# An antibody Fv against a phage tail assembly chaperone

Target, the Aurunvirus tail assembly chaperone (possibly one domain): MATSKMTRSSVEETAAAEVNNGFDFGEPEVVPVEIATGKFLYLKEPCADDLMAIAAINDDQKLTEIEATLQTICILHSPEVGGKKLSMRDAKRLTARHLKKIGEAMSVLLGSDE

Starting Fv: VH: QVQLQQSGPELVKPGASVKISCKASGYSNIFDKDSWVKQRPGEGPEWIGRIFHLNDSTSSTGKFKDKATLTADKSSNTAYIHLSSLTSEDSAVYFCARKSIFKPTEYWGQGTTLTVSS VL: DIQMTQSPASLSASVGEAVTITCRLSENVDDELAWYQQKQGKSPQLLVYRASDLEEGVPSRFSGSGSGTQFSLKINSLQPEDFGTYYCQHYNANHATFGGGTKLEIK

Here is the predicted structure of the unmutated complex.
Amino acid sequence: MATSKMTRSSVEETAAAEVNNGFDFGEPEVVPVEIATGKFLYLKEPCADDLMAIAAINDDQKLTEIEATLQTICILHSPEVGGKKLSMRDAKRLTARHLKKIGEAMSVLLGSDE
Amino acid sequence: QVQLQQSGPELVKPGASVKISCKASGYSNIFDKDSWVKQRPGEGPEWIGRIFHLNDSTSSTGKFKDKATLTADKSSNTAYIHLSSLTSEDSAVYFCARKSIFKPTEYWGQGTTLTVSS
Amino acid sequence: DIQMTQSPASLSASVGEAVTITCRLSENVDDELAWYQQKQGKSPQLLVYRASDLEEGVPSRFSGSGSGTQFSLKINSLQPEDFGTYYCQHYNANHATFGGGTKLEIK
């Protein structure tokens, strides 16, 4: 199959009821990251609220670089239908290789090039 | 793995502004941060600030808040420092450096010499 | 603002000796402390990060230790190429700060 970005709606269509009391900007784009054979974490395109939370995390004068990175990944995680949101406890089990893959996938999702 | 190439030396007059560039080659990681460091002759390095490429947010020390502005251009993989209202105290070598997820400043540019003289 | 005190400011030692450089901080920084070597006219080069992790390619005669507020860099069996200036650095997600430096001269 050709690789492609997919939206949250293609993954969680039945769980995400339409909200009728505001603007509908569509679902955020989602990218899969293979962390082990056949096992994936899905990361979303951040909305403005997500970007502000990420900025606050990285402006915290007490967080280590790793702690800030893991909290950022928890914000970006888009759980599958019926799946759980990535917690810090679970995120702390990510390896350096996983973190590198996650960063690469997010760079592609957000359109960053070298 | 990553190479940082800075723009060439600058000779400027007091009161002027200058913009120093730092182009990265190799694969970029959105979680990386680029830092700028000032070092006057015979002195130790002094951290100016950093830019976070994921959301372009910046942080800098208060000493440099009104002196230095950090920006980046994701399409060219280039970070910039803009220094304004230059005085002789701003004469120094300026380094860019990139911090990865697990390591502090792992990659350094070659430095850009700024000379502010009349 | 974290205050960093690096000592000694300068140090002379002979090839083959061991030396220890210290870095004290006004606040607990867990293990987010690095050591750099800088040769005249060059950019700093990373030696140790996370207090004790040796950077790839750095000789094993270098070792870092400490946690919290006090850290040390030890160089066993000094070599002629170890001459230069050494800096500790605290870093976190937001910012970084360098120590005042230790100039190491080989007798």
């Amino acid at each position: 199959m050709a690789t492609s970005k997919m939206t949250r709606s293609s993954v969680e269509e039945t769980a995400a009821a339409e909200v009728n009391n505001g603007f509908d900007f569509g679902e955020p784009e989602v990218v899969p990251v293979e962390i082990a054979t056949g096992k994936f974490l899905y990361l979303k395109e951040p909305c403005a609220d997500d970007l502000m939370a990420i900025a606050a995390i990285n402006d915290d004068q007490k967080l280590t670089e790793i702690e800030a990175t893991l909290q950022t990944i928890c914000i970006l995680h888009s759980p599958e239908v019926g799946g759980k949101k990535l917690s810090m406890r679970d995120a702390k089990r990510l390896t350096a290789r996983h973190l590198k893959k996650i960063g690469e996938a997010m760079s592609v999702l957000l359109g960053s090039d070298e | 793995q990553v190479q940082l190439q800075q723009s060439g030396p600058e000779l400027v007059k007091p009161g002027a502004s200058v913009k120093i560039s730092c182009k990265a080659s190799g694969y970029s990681n959105i979680f990386d941060k680029d830092s700028w460091v000032k070092q006057r002759p015979g002195e130790g390095p002094e951290w100016i600030g950093r830019i976070f490429h994921l959301n372009d947010s910046t942080s800098s020390t208060g000493k440099f808040k009104d002196k230095a502005t950090l920006t980046a251009d994701k399409s060219s993989n280039t970070a910039y420092i803009h220094l304004s209202s230059l005085t002789s105290e701003d004469s120094a070598v300026y380094f860019c450096a990139r911090k990865s997820i697990f390591k502090p400043t792992e990659y350094w540019g070659q430095g850009t010499t700024l000379t502010v003289s009349s | 603002d974290i205050q960093m005190t690096q000592s000694p400011a300068s140090l002379s030692a002979s090839v083959g000796e061991a030396v220890t450089i210290t870095c004290r901080l006004s606040e607990n920084v867990d293990d987010e402390l690095a050591w750099y070597q800088q040769k005249q006219g060059k950019s700093p080069q990373l030696l140790v990060y996370r207090a004790s992790d040796l950077e790839e390619g750095v000789p094993s005669r270098f070792s870092g230790s400490g946690s919290g507020t006090q850290f040390s860099l030890k160089i066993n069996s000094l070599q002629p190429e170890d001459f230069g200036t050494y800096y500790c650095q605290h870093y976190n997600a937001n910012h970084a700060t360098f120590g005042g430096g230790t100039k190491l001269e080989i007798k």

The site was largely helical, with a polar stretch from Asn58 to Glu65 beside hydrophobic residues such as Ile73, Leu76 and Leu99. Binder residues are prefixed HC (heavy chain) or LC (light chain) and numbered sequentially along each chain; unprefixed residues belong to the target. All structures and binding outcomes were computational predictions, plausible estimates rather than measured results. Each step was compared with the incumbent, the best design up to that point.

## Around Asn58 and Leu99

In the first step, the HC F52H + LC A93M variant, modelled with the target, was seemingly a far weaker binder. HC Phe52 had packed against Asn58, and LC Ala93 had formed a backbone hydrogen bond with Leu63. The variant had no reliable pose, leaving the cause unresolved.

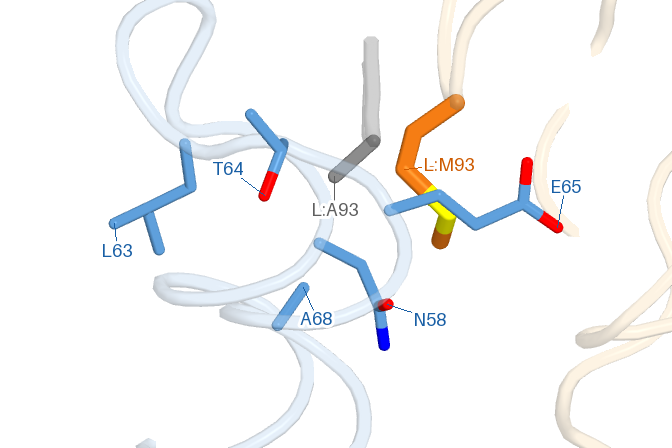
LC A93M near Asn58, Leu63 and Glu65, with the old side chain gray, the new one orange and target residues blue. Dashes in these pictures mark polar contacts in a single prediction; only those that persist from model to model count as bonds in the text.

For HC N55R + HC K99R, the prediction was much poorer binding. HC Asn55 had only grazed the target, whereas arginine hydrogen-bonded to the backbone of Ile57, Asn58, Asp60 and Leu63. However, the pose shifted, HC Arg99 failed to keep the lysine's salt bridge to Glu65, and HC Phe31 left Leu76. The new bonds apparently did not compensate.

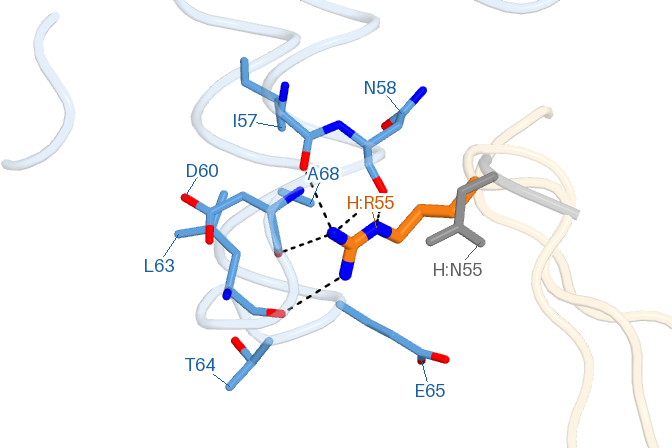
HC N55R near Asn58, Asp60 and Leu63, with the old binder overlaid on the new pose.

According to the structural model, HC R50Y + HC F102L sharply decreased binding. HC Arg50 had bonded to the Asn58 backbone and paired with Asp59, a salt bridge that tyrosine cannot make. HC Phe102 had rested on Ile66, Ala96 and Leu99. No dependable pose emerged, and neither substitution could be singled out.

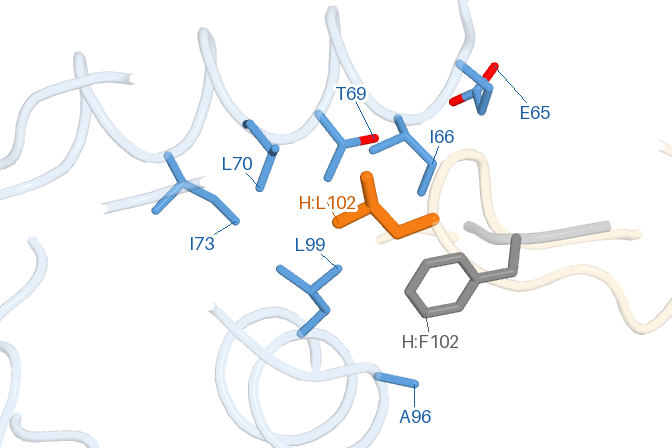
HC F102L overlaid on the earlier pose, near Ile66, Ala96 and Leu99.

When HC F31N + HC I101H was introduced, binding was expected to weaken greatly. HC Phe31 had covered Ile73, Leu76, Ile102 and Gly103, while asparagine packed only on Leu110. HC His101 lost the isoleucine's contact with Leu99, and HC Arg50 released Asn58 and Asp59. Polar side chains probably suited this greasy surface poorly.

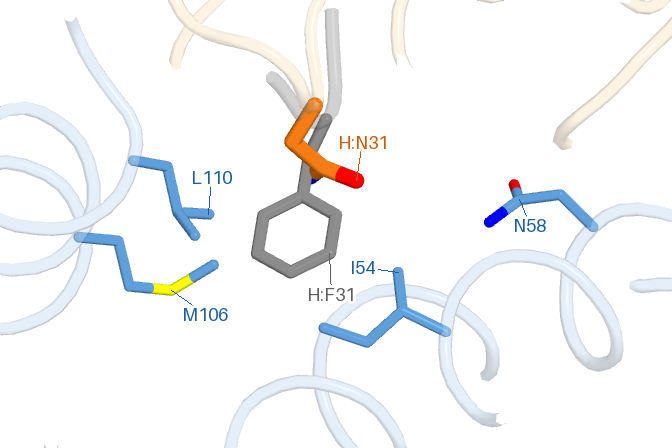
HC F31N near Ile54, Met106 and Leu110, with the old binder overlaid on the new pose.

The modelled HC F102I + LC N92D variant appeared a far weaker binder, and no trustworthy pose was found. It removed the ring beside Leu99 and placed a negative charge where LC Asn92 had bonded to the Gln61 backbone, near the target's acidic stretch. Either change could have been responsible.

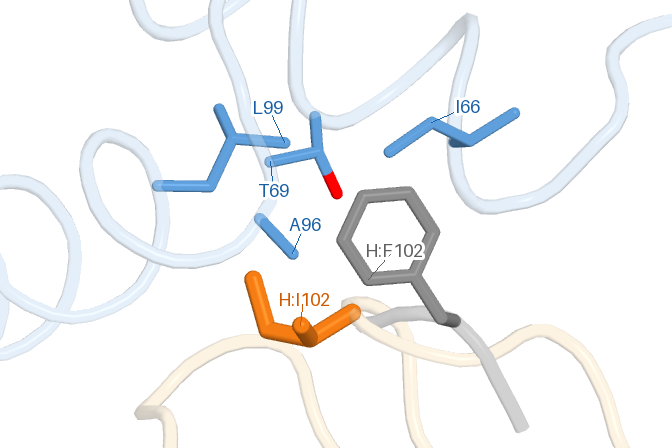
HC F102I near Ile66, Ala96 and Leu99.

## The CDR-H2 and CDR-H3 contacts

With HC N55S + HC K103L, the prediction was stronger binding, and this variant became the incumbent. The small HC Ser55 hydrogen-bonded to Asp59, where asparagine had made only glancing contacts nearby. HC Lys103 had lacked a steady partner, but leucine packed against Lys100, plausibly also relieving repulsion between like charges.

The surroundings changed too. HC Ile101 gained Asn58, and HC Phe102 now lay against Thr72, Ile73, Leu76, Ile102, Gly103 and Met106. The hydrogen bonds from HC Lys33 to Asn58 and from LC Ala93 to Leu63 were lost.

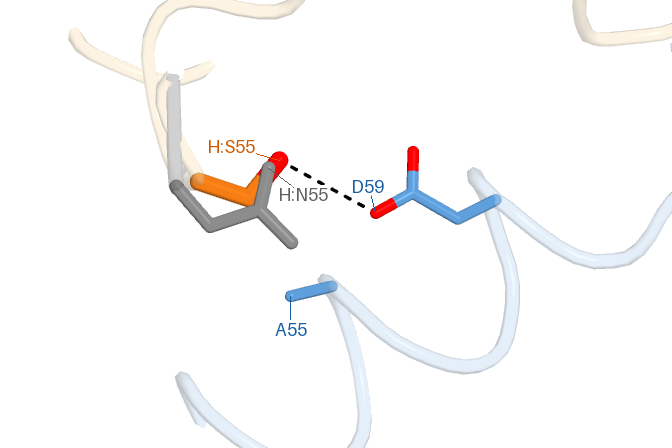
HC N55S near Ala55 and Asp59, with the old binder overlaid on the new pose.

In the model, HC I101N + HC F102V greatly reduced binding. HC Asn101 still hydrogen-bonded to Thr69 but gave up the isoleucine's packing on Asn58 and Thr72. HC Val102 merely brushed Thr69 and Leu99. The loop had apparently surrendered most of its hydrophobic grip.

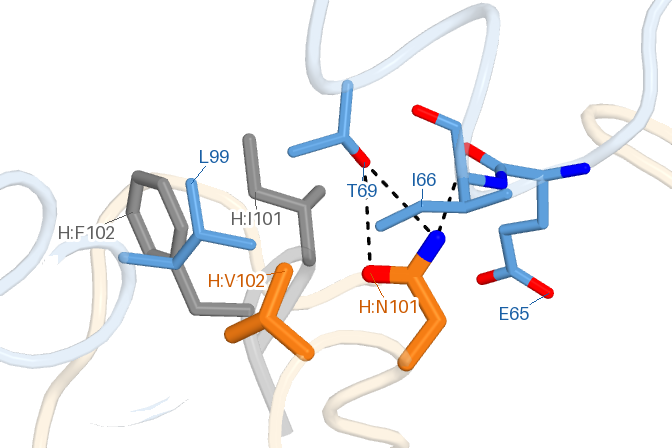
HC I101N + HC F102V near Ile66, Thr69 and Leu99, with the old binder overlaid on the new pose.

Introducing HC F102V + LC E56S was predicted to weaken binding severely. Valine retained only Gly103 and Met106 from the phenylalanine's broad patch, suggesting that it was too short. Serine also forfeited the salt bridge from LC Glu56 to Lys100, so the blame could not be divided.

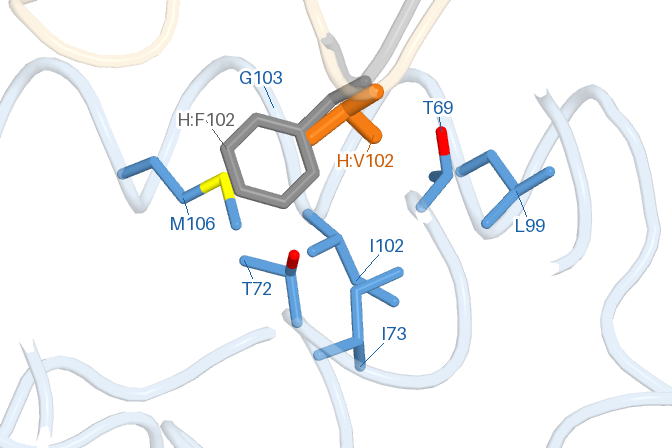
HC F102V near Thr72, Ile73, Gly103 and Met106.

The HC S28Q + HC F102I variant was computed to be a much weaker binder, with no credible pose. HC Ser28 had shared a backbone hydrogen bond with Ser112. Both pairings containing HC Ile102 had now fared badly, hinting that a side chain branched next to the backbone fitted poorly there.

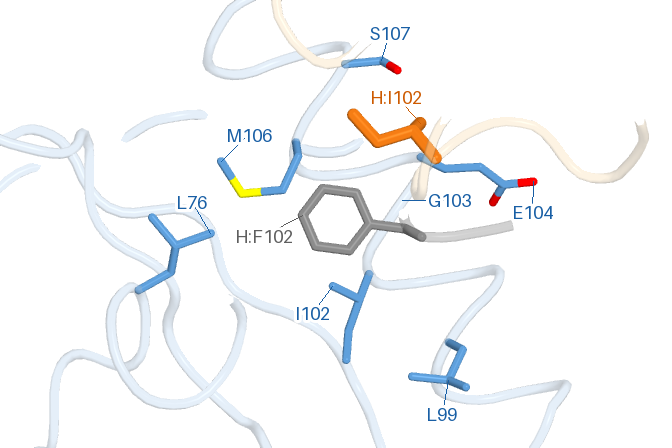
HC F102I overlaid on the earlier pose, near Leu76, Ile102 and Met106.

For HC F52Y + HC L54G, the predicted result was far worse binding. Tyrosine kept the ring contact with Asn58, but glycine abandoned the leucine's packing on Leu51, Ile54 and Ala55. HC Arg50 and HC Ser55 both lost Asp59. Removing a hydrophobic anchor may have loosened the whole loop.

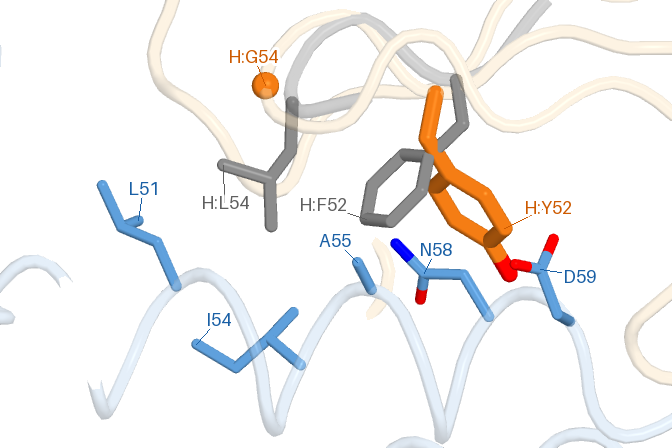
HC F52Y + HC L54G near Leu51, Ile54, Ala55 and Asn58.

## The Gln61 loop and the flanking helices

According to the model, HC I30L + HC S59Y left binding essentially unaffected, so the incumbent stayed. HC Leu30 lost the isoleucine's faint contact with Leu51, while HC Tyr59 packed on Gln61, which serine had hardly reached. CDR-L3 gained backbone bonds to Gln61 and Leu63 but lost one to Asp60. These exchanges seemingly cancelled out.

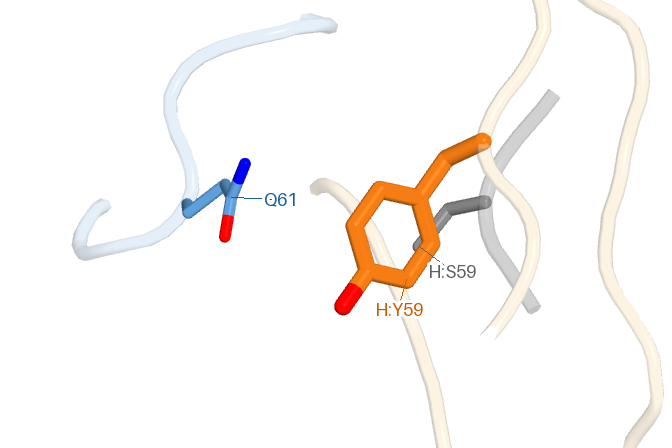
HC S59Y beside Gln61.

Once HC F102L + LC A93P was introduced, predicted binding improved, and both substitutions were carried forward. LC Ala93 had only skimmed the target, whereas proline packed on Leu63, Thr64 and Glu65 and may have stiffened CDR-L3. HC Leu102 kept just Thr72 and Met106, and HC Arg50 lost its bond to Asn58.

Leucine was thus acceptable in this setting, unlike in its earlier pairing with HC R50Y. It branches farther from the backbone than valine or isoleucine, which perhaps mattered more than the area covered. Its own contribution was not isolated.

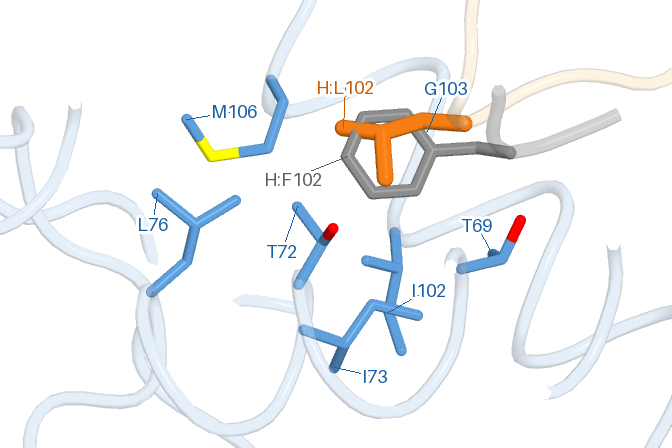
HC F102L near Thr72, Ile73, Leu76 and Met106.

The modelled LC P93V + LC N94A variant was seemingly no different as a binder and was not retained. Valine packed on Asn58 and Glu65 in place of the proline's contacts, alanine met Gln61 where asparagine had met Asp59, and HC Arg50 regained Asn58. This part of the loop appeared to tolerate alternative compact side chains.

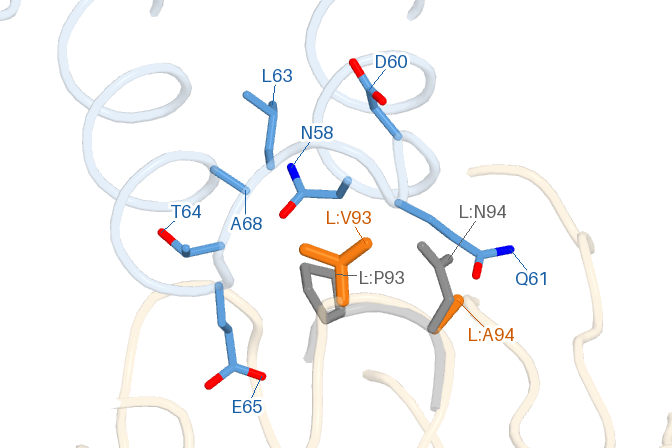
LC P93V + LC N94A near Asn58, Gln61 and Glu65.

With HC Y27L + LC D53I, the prediction was tighter binding, making this the incumbent. HC Tyr27 had packed only on Gly111, while leucine also reached Ser107 and Ser112. LC Asp53 had had no stable contact, but isoleucine settled against Ala96. HC Lys33 paired with Glu65, and HC Arg50 recovered the Asn58 backbone. Aliphatic packing at both edges plausibly steadied the centre.

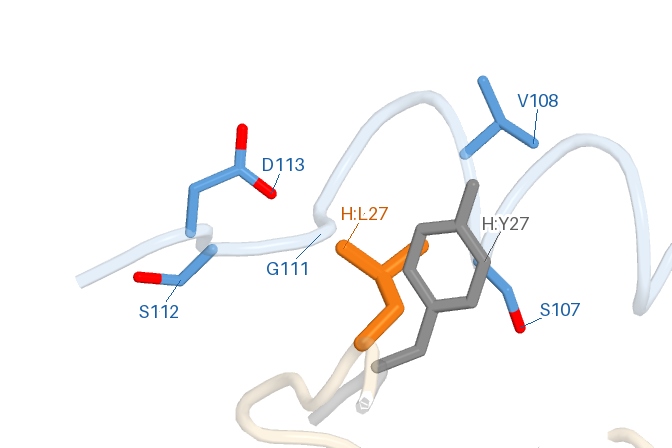
HC Y27L near Ser107, Gly111 and Ser112.

The structural model indicated that HC F52Y + LC N94R decreased binding. Tyrosine again preserved the Asn58 contact. LC Arg94 kept the asparagine's packing on Asp59 and Gln61, moved its hydrogen bond from the Asp60 backbone to that of Asp59, and added a salt bridge to Asp59. These favorable-looking contacts did not explain the decline.

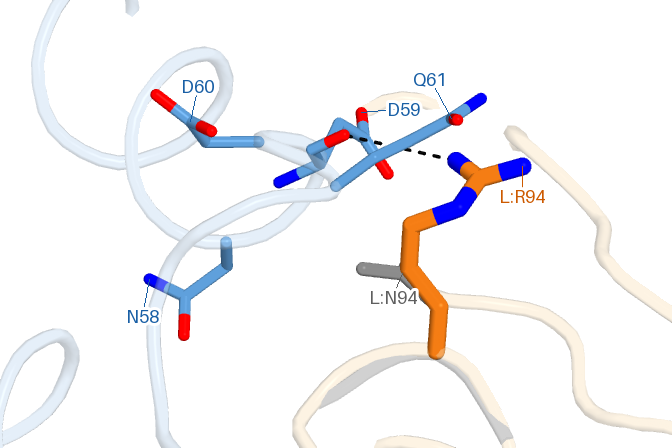
LC N94R near Asp59, Asp60 and Gln61.

## The interface as a whole

The best design carried HC Y27L + HC N55S + HC F102L + HC K103L + LC D53I + LC A93P. It was predicted to bind far better than the starting Fv, with a confidently modelled interface.

Final Fv: VH: QVQLQQSGPELVKPGASVKISCKASGLSNIFDKDSWVKQRPGEGPEWIGRIFHLSDSTSSTGKFKDKATLTADKSSNTAYIHLSSLTSEDSAVYFCARKSILLPTEYWGQGTTLTVSS VL: DIQMTQSPASLSASVGEAVTITCRLSENVDDELAWYQQKQGKSPQLLVYRASILEEGVPSRFSGSGSGTQFSLKINSLQPEDFGTYYCQHYNPNHATFGGGTKLEIK

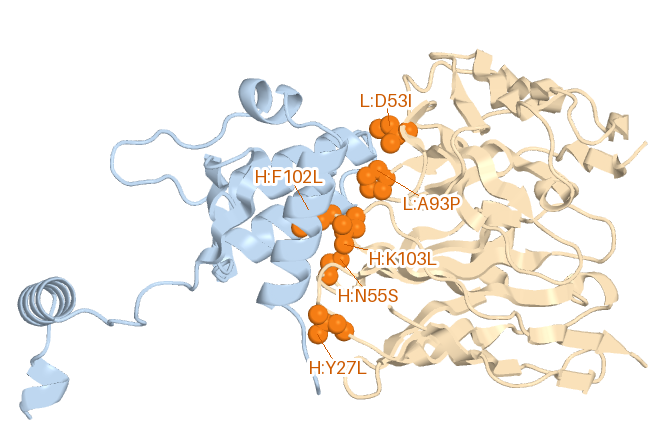
The final complex, with the target pale blue, the binder pale orange and side chains differing from the start as orange spheres.

Because substitutions came in pairs, preferences at single positions remained inferences. On the helices, the predictions favored hydrophobic side chains: HC Phe31 against Ile54, Leu76 and Leu110, HC Leu54 against Leu51, Ile54 and Ala55, HC Ile101 against Asn58, and leucine or phenylalanine at HC position 102 against Thr72 and Met106. At the edges they favored the aliphatic HC Leu27, HC Leu103 and LC Ile53.

Along the polar stretch, the favored design offered HC Arg50 and HC Ser55 to Asp59, HC Lys33 and HC Lys99 to Glu65, HC Phe52 to Asn58, and a compact nonpolar residue at LC position 93. Elsewhere, LC Glu56 paired with Lys100.

The predictions disfavored variants with valine or isoleucine at HC position 102, polar residues or glycine in place of the hydrophobic anchors, or substitutions at the salt-bridging residues. Variants that added arginine near Asp59 also fell behind, despite their new polar contacts.